# Shaping a nanobody against 7,8-dihydroneopterin aldolase

How does a binder cover a surface where greasy side chains, charges and backbone polar groups lie side by side? This site on a Bacillaceae 7,8-dihydroneopterin aldolase offers a short helical stretch (P19, E20, K23, L24), strand residues (Y12, Q26, R27) and a proline-rich loop from E101 to F108. Burying its nonpolar parts can help, but burying a charge without a partner has a cost.

Target sequence: MDKIHVKGMKFYGYHGLYPEENKLGQRYIVHLTIETDLSKAGKTDHMDNSIDYGRIYEVTKEIVEGRARKLVEALAEDIASQLFHAFPTINGINVEIEKPEAPIPGQFDAVGVEIYRENPL

Starting nanobody: QVKLEESGGGLVQAGGSLRLSCAASGRPGEVYTDGWFRQTPGKERELVAAIFGRNGSTHYADSVKGRFTISRDNAKSTVYLQMNSLKPEDTAVYYCAAGFYGTYPLYWGPGTQVTVSS

Predicted starting complex, target first:
């Protein structure tokens, strides 16, 4: 399956179970791998046959910077769900969310989740 | 017992500068995040700036970007907010807050008044 990548989208959000997460916030980094057929866009060289990266970014931004979720798993589910709604031609979406400043002691680059969902339609 | 205490507030003319300090004592562990909030009458506290303990990265509210700078001196257990190019709309009570790793609550200072006259 052909893939569109939107990597390293950076947002500031207030999701989480801890008060410091809900009040002080933290950075969220979102990586998307979108499965869709790119052959028509590639053969015709017309943007009408592809998916607008700017729209993908704005849908993702609205969710991540919207109401706070308790779990990053729920955030990832909402991103996948809204992208299928906005772009029905997507076959599958991989959503990876990183929290480089999570309130967990230790030395690491980030913690997070990664989910894969097929278009329910 | 964690105690946070702000200092450096006061009256300043528009365009002026102030430096707020927040001294911490009785810390229960390593700092996760230090932040500065502000509150005007009739409004909720808003985050002004945050600095993260793990990587030193900073975040600023859009209304203060380019004018305010948060910094931390770990040796003195003190967090600073340098406020430049002050505007009357920056008038508020400023609070420092700190979160520490684990399940401890977020800790707050008593606040310091900043008044910017036109």
């Amino acid at each position: 399956m052909d893939k569109i990548h939107v990597k390293g989208m950076k947002f500031y959000g207030y999701h989480g179970l801890y008060p410091e997460e809900n009040k002080l916030g933290q950075r969220y980094i979102v990586h998307l791998t979108i499965e869709t057929d790119l052959s028509k866009a590639g053969k015709t060289d017309h943007m009408d046959n592809s998916i607008d990266y700017g729209r993908i970014y704005e849908v993702t931004k609205e969710i991540v910077e919207g109401r706070a979720r308790k779990l990053v798993e729920a955030l990832a589910e909402d991103i996948a769900s809204q992208l299928f709604h906005a772009f029905p031609t997507i076959n599958g979406i991989n959503v990876e969310i990183e929290k480089p400043e999570a309130p967990i002691p230790g030395q690491f680059d980030a913690v997070g989740v990664e989910i894969y969902r097929e278009n329910p339609l | 017992q964690v105690k946070l205490e702000e200092s450096g507030g006061g009256l300043v003319q528009a365009g002026g500068s102030l430096r707020l300090s927040c001294a911490a004592s009785g810390r229960p562990g390593e700092v996760y995040t230090d932040g500065w909030f502000r509150q005007t009458p009739g409004k909720e506290r808003e985050l002004v700036a945050a600095i993260f303990g793990r990587n030193g990265s900073t975040h600023y509210a859009d209304s203060v970007k380019g004018r305010f700078t948060i910094s931390r001196d770990n040796a003195k257990s003190t967090v600073y907010l340098q406020m430049n190019s002050l505007k009357p709309e920056d008038t508020a009570v400023y609070y420092c807050a700190a979160g520490f790793y684990g399940t401890y609550p977020l800790y707050w200072g008593p606040g310091t008044q900043v008044t910017v006259s036109s």

All structures and effects on binding here are model predictions, untested by any assay. Residues are numbered sequentially along each chain, not by an antibody scheme. Substitutions are always in the binder, and each step modifies and is compared with the incumbent, the best design so far.

## Step 1

What does H59K/Y101F/L106N do to the starting design?

Result: It is predicted to be severely damaging, with no reliable pose. In the incumbent, H59 rests on target Y12, Y101 on target P103, I104 and P105, and L106 on target E20, K23 and L24. A polar asparagine may suit that last patch poorly, though the three effects cannot be separated.

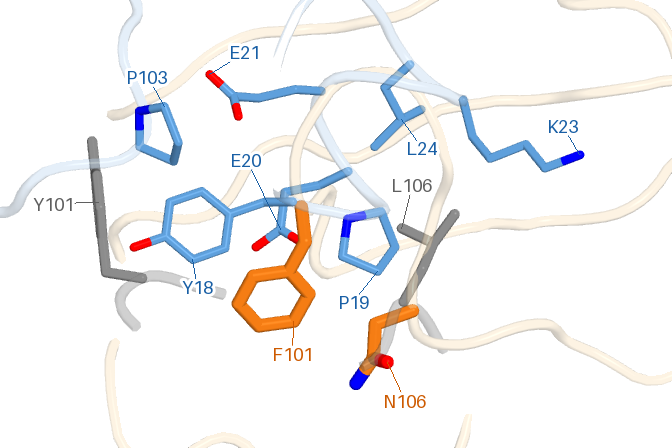
Y101F and L106N laid onto the earlier pose near target E20, K23, L24 and P103, with old side chains gray, new ones orange and target residues blue. Each close-up shows one of several predicted models, with close polar atoms joined by dashes; the text counts only contacts that most of the models share.

## Step 2

How does F52Y/S57D/Y101F fare?

Result: The modelled interface deteriorates sharply, and the binder's placement becomes uncertain. In the incumbent, F52 lies against target Y12, Q26 and E101, while S57 hydrogen-bonds to that glutamate. Aspartate would put like charges together, a plausible liability. The starting design stays.

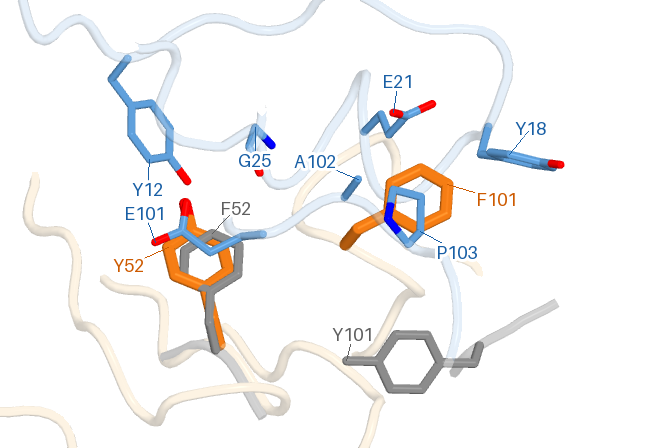
F52Y and Y101F laid onto the earlier pose near target Y12, E101 and P103.

## Step 3

What follows from A50L/R54N, both in CDR2?

Result: Predicted affinity is far lower, and no pose is trustworthy. The incumbent's R54 hydrogen-bonds to the target backbone at P100, A102, I104 and G106 and leans on F108. Asparagine probably lacks that reach, and leucine may crowd the spot where A50 grazes target Y12 and L24.

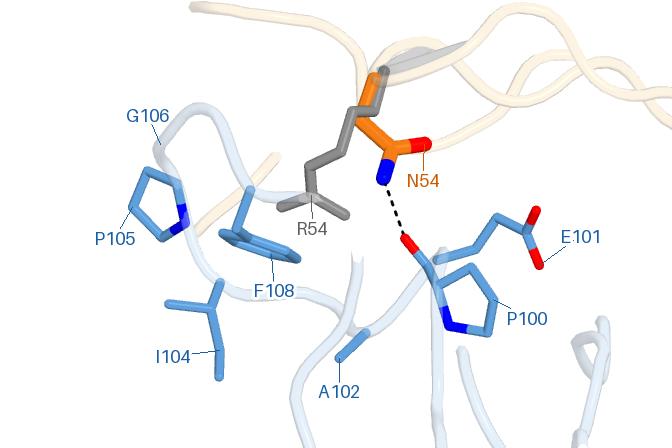
R54N beside target P100, A102, I104, G106 and F108.

## Step 4

What is the effect of Y32W/T33V/F52H?

Result: The set is computed to be highly unfavorable, with no dependable pose. In CDR1, the incumbent's Y32 nestles among target E20, E101, A102 and P103 and hydrogen-bonds to the E101 backbone, while T33 meets target L24. Tryptophan may be too bulky, or histidine a poor stand-in for F52.

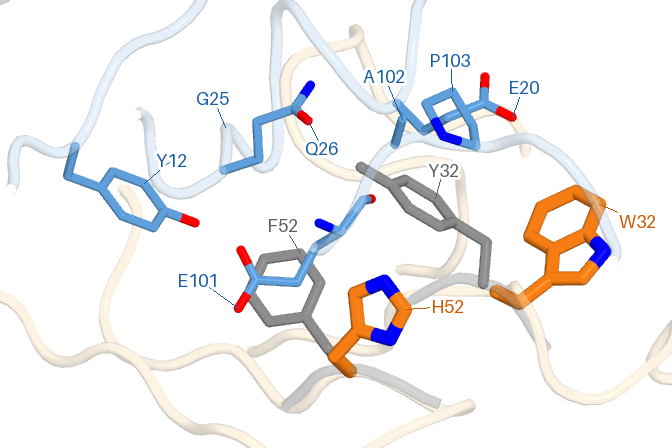
Y32W and F52H laid onto the earlier pose near target Y12, E20, Q26, E101 and P103.

## Step 5

How does the complex respond to F52D/Y104I?

Result: The pair is predicted to destabilize the complex greatly, leaving its geometry unresolved. Binder Y104 only brushes target E20, so suspicion falls more on F52D, which removes a ring from target Y12 and Q26 and brings an acid toward target E101.

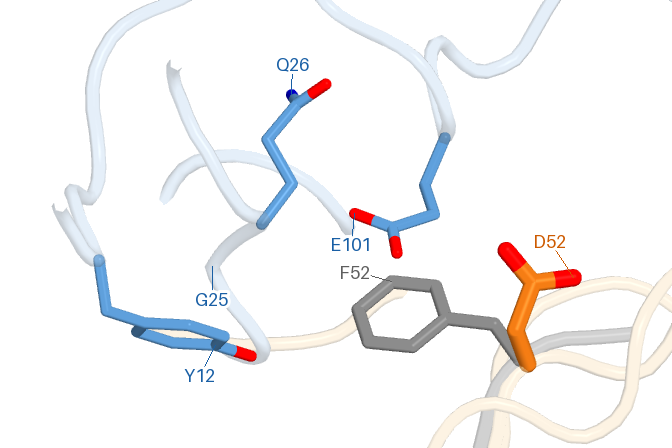
F52D laid onto the earlier pose near target Y12, Q26 and E101.

## Step 6

What does Y32G/Y104R bring?

Result: It is predicted to be very damaging, and the model cannot place the binder with confidence. Glycine removes the side chain filling the space between target E20 and P103. Any attraction between the new arginine and target E20 appears not to compensate.

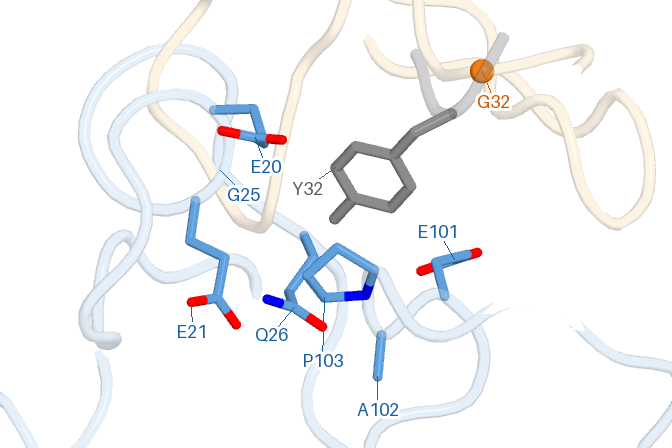
Y32G laid onto the earlier pose near target E20, E101, A102 and P103.

## Step 7

Where does R54K/T58G/G102V lead?

Result: Predicted affinity is much lower, with no credible pose. Lysine keeps the charge but lacks arginine's broad array of hydrogen-bond donors, which may matter against the target loop's backbone. Binder T58 and G102 have no lasting target contact, though changing them could alter loop shape.

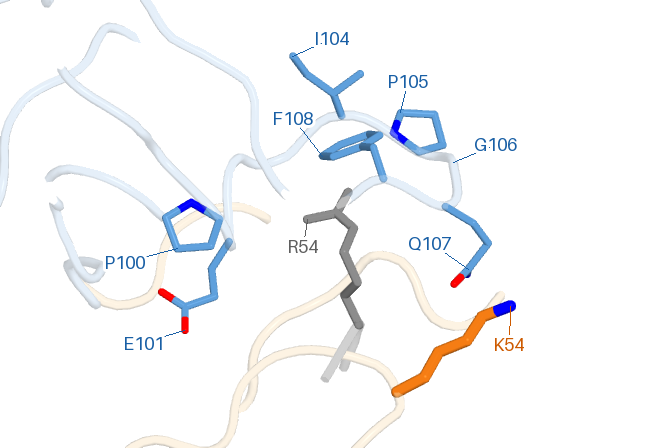
R54K laid onto the earlier pose near target P100, I104, G106 and F108.

## Step 8

What happens with Y32F/P105L, in CDR1 and CDR3?

Result: The modelled interface improves, and this design becomes the incumbent. F32 keeps target E20, A102 and P103 but gives up its contact with E101, including the backbone hydrogen bond, so that bond appears dispensable. Binder L105 just reaches target E20, whereas the proline had no consistent contact. Either substitution could be responsible.

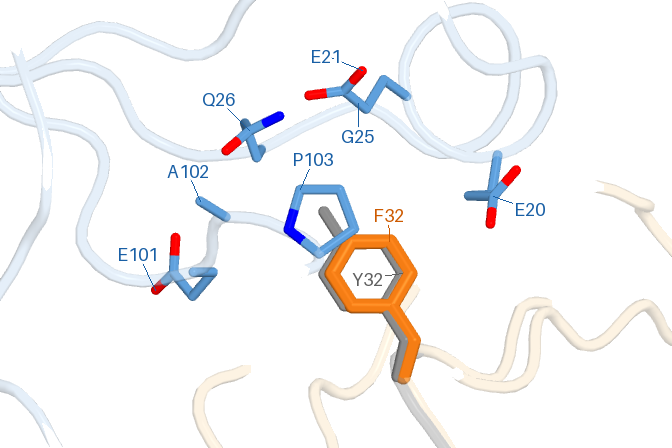
Y32F among target E20, E101, A102 and P103.

## Step 9

How does N55S/H59S/Y101P compare with the new incumbent?

Result: It is computed to be strongly unfavorable. S55 gains a hydrogen bond to target E101, and S59 still meets target Y12. Proline at binder position 101, however, keeps only target P105, losing P103 and I104. The lost nonpolar cover, or a constrained CDR3 backbone, probably outweighs the new bond.

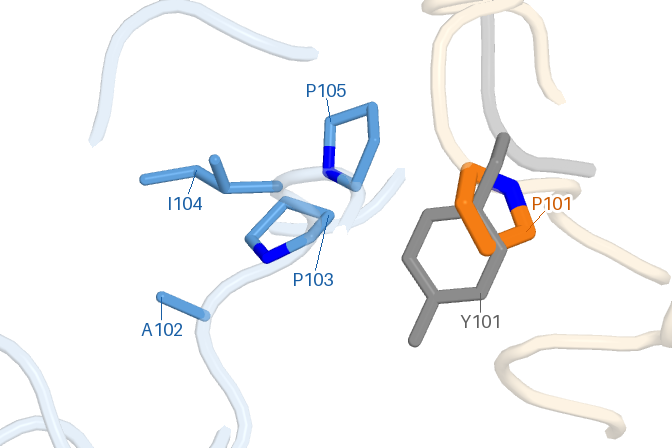
Y101P beside target P103, I104 and P105.

## Step 10

What comes of F32Q/G35S, both in CDR1?

Result: Predicted affinity is lower. Q32 hydrogen-bonds to the target E101 backbone and keeps P103, but leaves E20 and A102. S35, like the glycine, only skims target L24. Binder N55 gains a bond to target E101, while binder L47 loses target L24 and binder Y101 loses target I104 and P105. Trading packing for hydrogen bonds seems a poor exchange here.

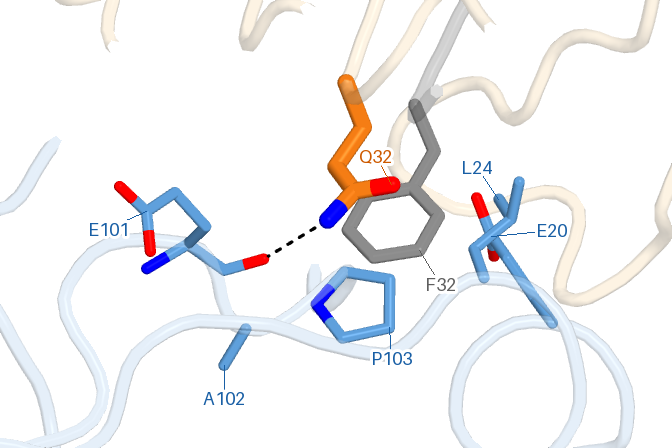
F32Q near target E20, E101, A102 and P103.

## Step 11

What does G35N/N55G do?

Result: The pair is predicted to destabilize the complex, and the binder adopts a different pose. Position 35 loses its light touch on target L24, and the G55 backbone hydrogen-bonds to target E62, outside the original site. Asparagine may fit badly at 35, but the move obscures each substitution's role.

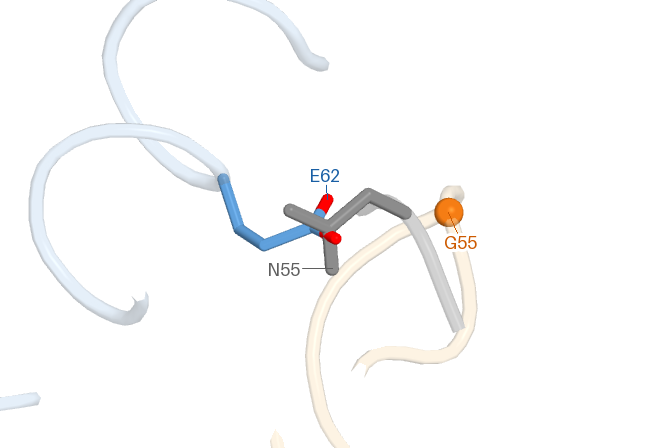
N55G near target E62, with the old binder laid onto the new pose.

## Step 12

How does T33N/Y104Q fare?

Result: It is predicted to be tolerated, with no clear gain, so the incumbent stays. N33 keeps target L24 and hydrogen-bonds to the E20 backbone. Q104 stays against target Y18 and adds a hydrogen bond to it, while binder F32 and N55 gain contact with target E101. The new bonds may only repay the cost of shedding water.

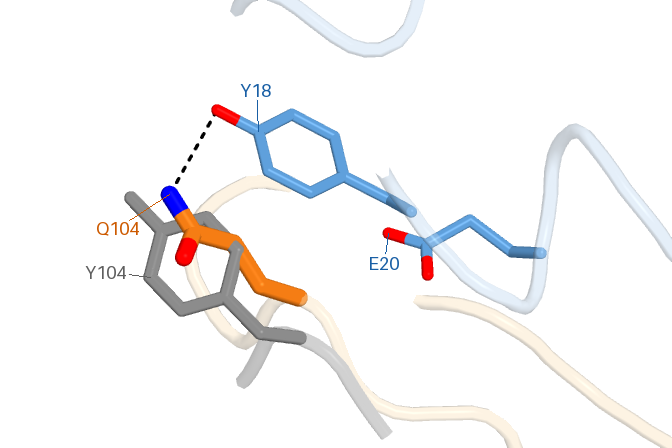
Y104Q beside target Y18 and E20.

## Step 13

What follows from G35K/L106N?

Result: The modelled interface deteriorates drastically, with no reliable pose left. The incumbent's G35 sits close to target L24, and its L106 covers target K23 and L24. Both substitutions bring polar groups toward that exposed leucine, which probably prefers hydrocarbon neighbors.

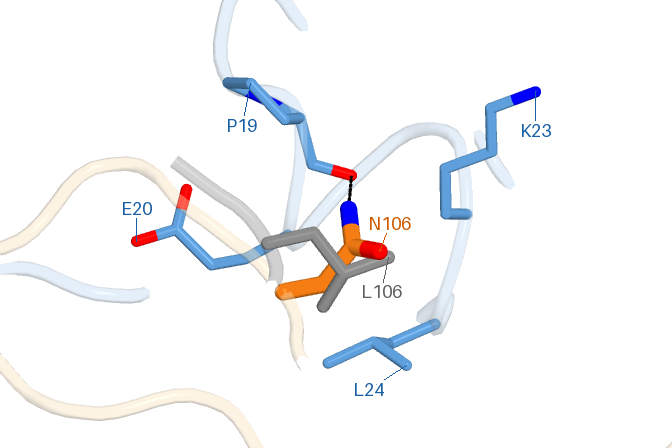
L106N near target P19, E20, K23 and L24.

## Step 14

What is the effect of F52L/N55G, both in CDR2?

Result: The pair is predicted to be advantageous and is carried forward. L52 keeps target E101, leaves Y12, G25 and Q26, and reaches R27. G55 makes no lasting contact. Binder F32 gains target L24, Q26 and E101 but loses A102, binder R54 leaves target F108, and S57 loses its bond to target E101.

The benefit may come from this repacking. Because N55G also appears in step 11, the shifted pose there now points more toward G35N.

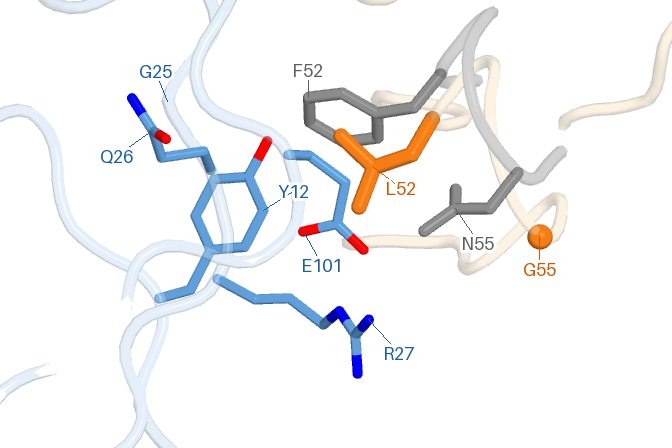
F52L and N55G near target Y12, Q26, R27 and E101.

## Step 15

How does the complex respond to F32Y/Y104N/L106F?

Result: The set is computed to be unfavorable. Y32 regains the bond to the target E101 backbone and contact with A102, but leaves L24 and Q26. N104 keeps target Y18 while losing I104 and a bond to E20, and F106 adds target P19. Binder L47 and L52 gain target Y12.

Binder F100, Y101 and G102 also lose hydrogen bonds to target E20, E101 and P103, respectively, suggesting that CDR3 sits less well.

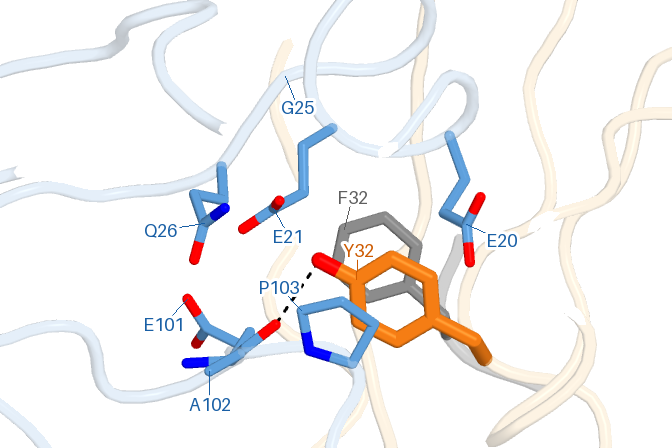
F32Y among target E20, Q26, E101, A102 and P103.

## Step 16

What does L52K/G99E/L106S bring?

Result: Predicted affinity is far lower, and the pose is in doubt. Lysine could pair with target E101 but would also lie near R27. Glutamate at 99 would approach target E20, risking repulsion, and serine would uncover target K23 and L24. Any of these could contribute.

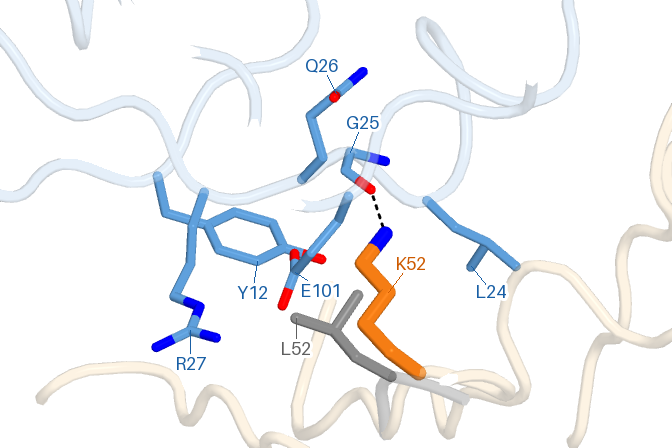
L52K near target Y12, Q26, R27 and E101.

## Step 17

Where does F32Y/H59R/G102W lead?

Result: It is predicted to be heavily damaging, with no convincing placement of the binder. The incumbent's G102 forms a backbone-to-backbone hydrogen bond with target P103, a close approach that tryptophan may obstruct. Arginine also replaces the ring resting on target Y12. Tyrosine at 32 is compatible with the starting pose, so it is a less likely sole cause.

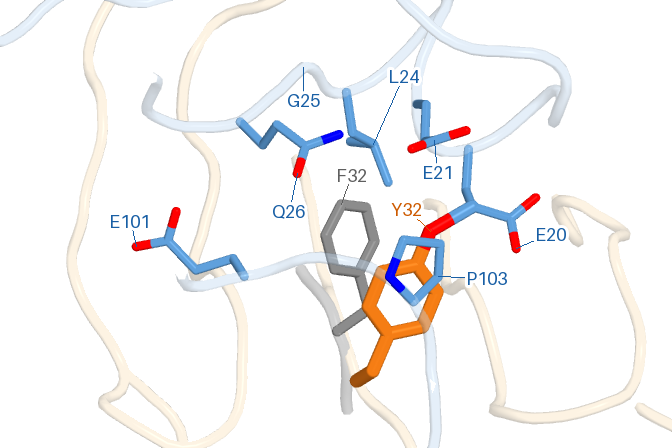
F32Y near target E20, L24, Q26, E101 and P103.

## Step 18

What happens with F32L/L52F/G99A?

Result: The set is predicted to stabilize the complex and becomes the incumbent. L32 keeps only target P103, the restored F52 covers target Y12, Q26 and E101, and A99 settles against target E20. Binder S57 regains its bond to target E101, and binder Y104 reaches target P103. Binder F100 and Y101 lose their bonds to target E20 and E101, and L106 leaves target E20.

Together with step 14, this suggests that positions 32 and 52 share space, with one phenylalanine and one leucine fitting well. The alanine's contribution is not isolated.

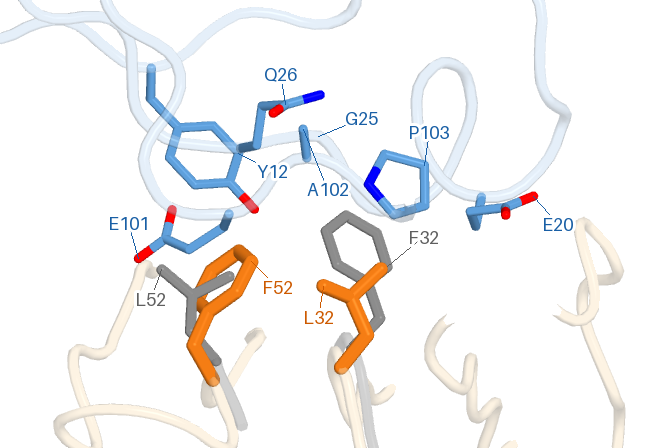
F32L and L52F near target Y12, Q26, E101 and P103.

## Step 19

What comes of F52L/Y101S/L106E?

Result: The modelled interface deteriorates steeply, and no pose can be trusted. Serine removes the ring covering target P103, and glutamate puts a charge beside target L24, apparently unrescued by nearby K23. Leucine at 52 is accepted in step 14, but there it has F32 as a partner.

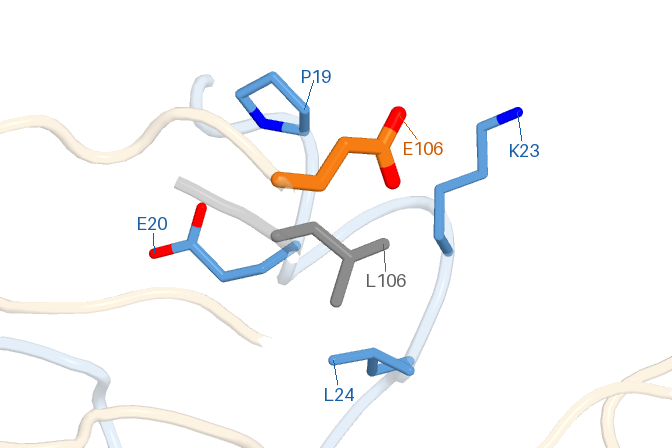
L106E near target P19, E20, K23 and L24.

## The best design

The design from step 18 is the best overall. It differs from the start by Y32L/N55G/G99A/P105L, with a confidently modelled interface and much higher predicted affinity.

Final nanobody: QVKLEESGGGLVQAGGSLRLSCAASGRPGEVLTDGWFRQTPGKERELVAAIFGRGGSTHYADSVKGRFTISRDNAKSTVYLQMNSLKPEDTAVYYCAAAFYGTYLLYWGPGTQVTVSS

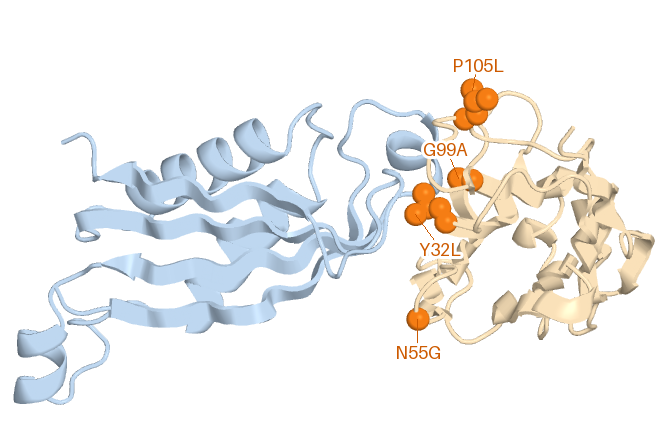
The final complex, with the target pale blue, the binder pale orange and side chains that differ from the start as orange spheres.

## What this target wants

The predictions favor nonpolar cover for target L24 and the stalk of K23. Binder L106 and framework F37 meet both, while T33 and framework L47 add to the cover of L24. A small alanine at binder position 99 fits against target E20. Target P103 is enclosed by binder L32, Y101 and Y104, with G102 supplying a backbone hydrogen bond.

On the strand side, the predictions favor phenylalanine or leucine at binder position 52, matched to the size of residue 32, with H59 against target Y12. The polar contacts to retain are binder R54 with the target loop's backbone, finally at G106, and binder S57 with target E101.

They argue against acids facing target E20 or E101, polar residues at binder position 106, enlarging G35 or G102, shortening R54 and removing the ring of binder Y101. Each warning rests on combined substitutions, so it remains an inference. Extra hydrogen bonds are no guarantee of higher predicted affinity here, and well-fitted nonpolar packing appears the better guide.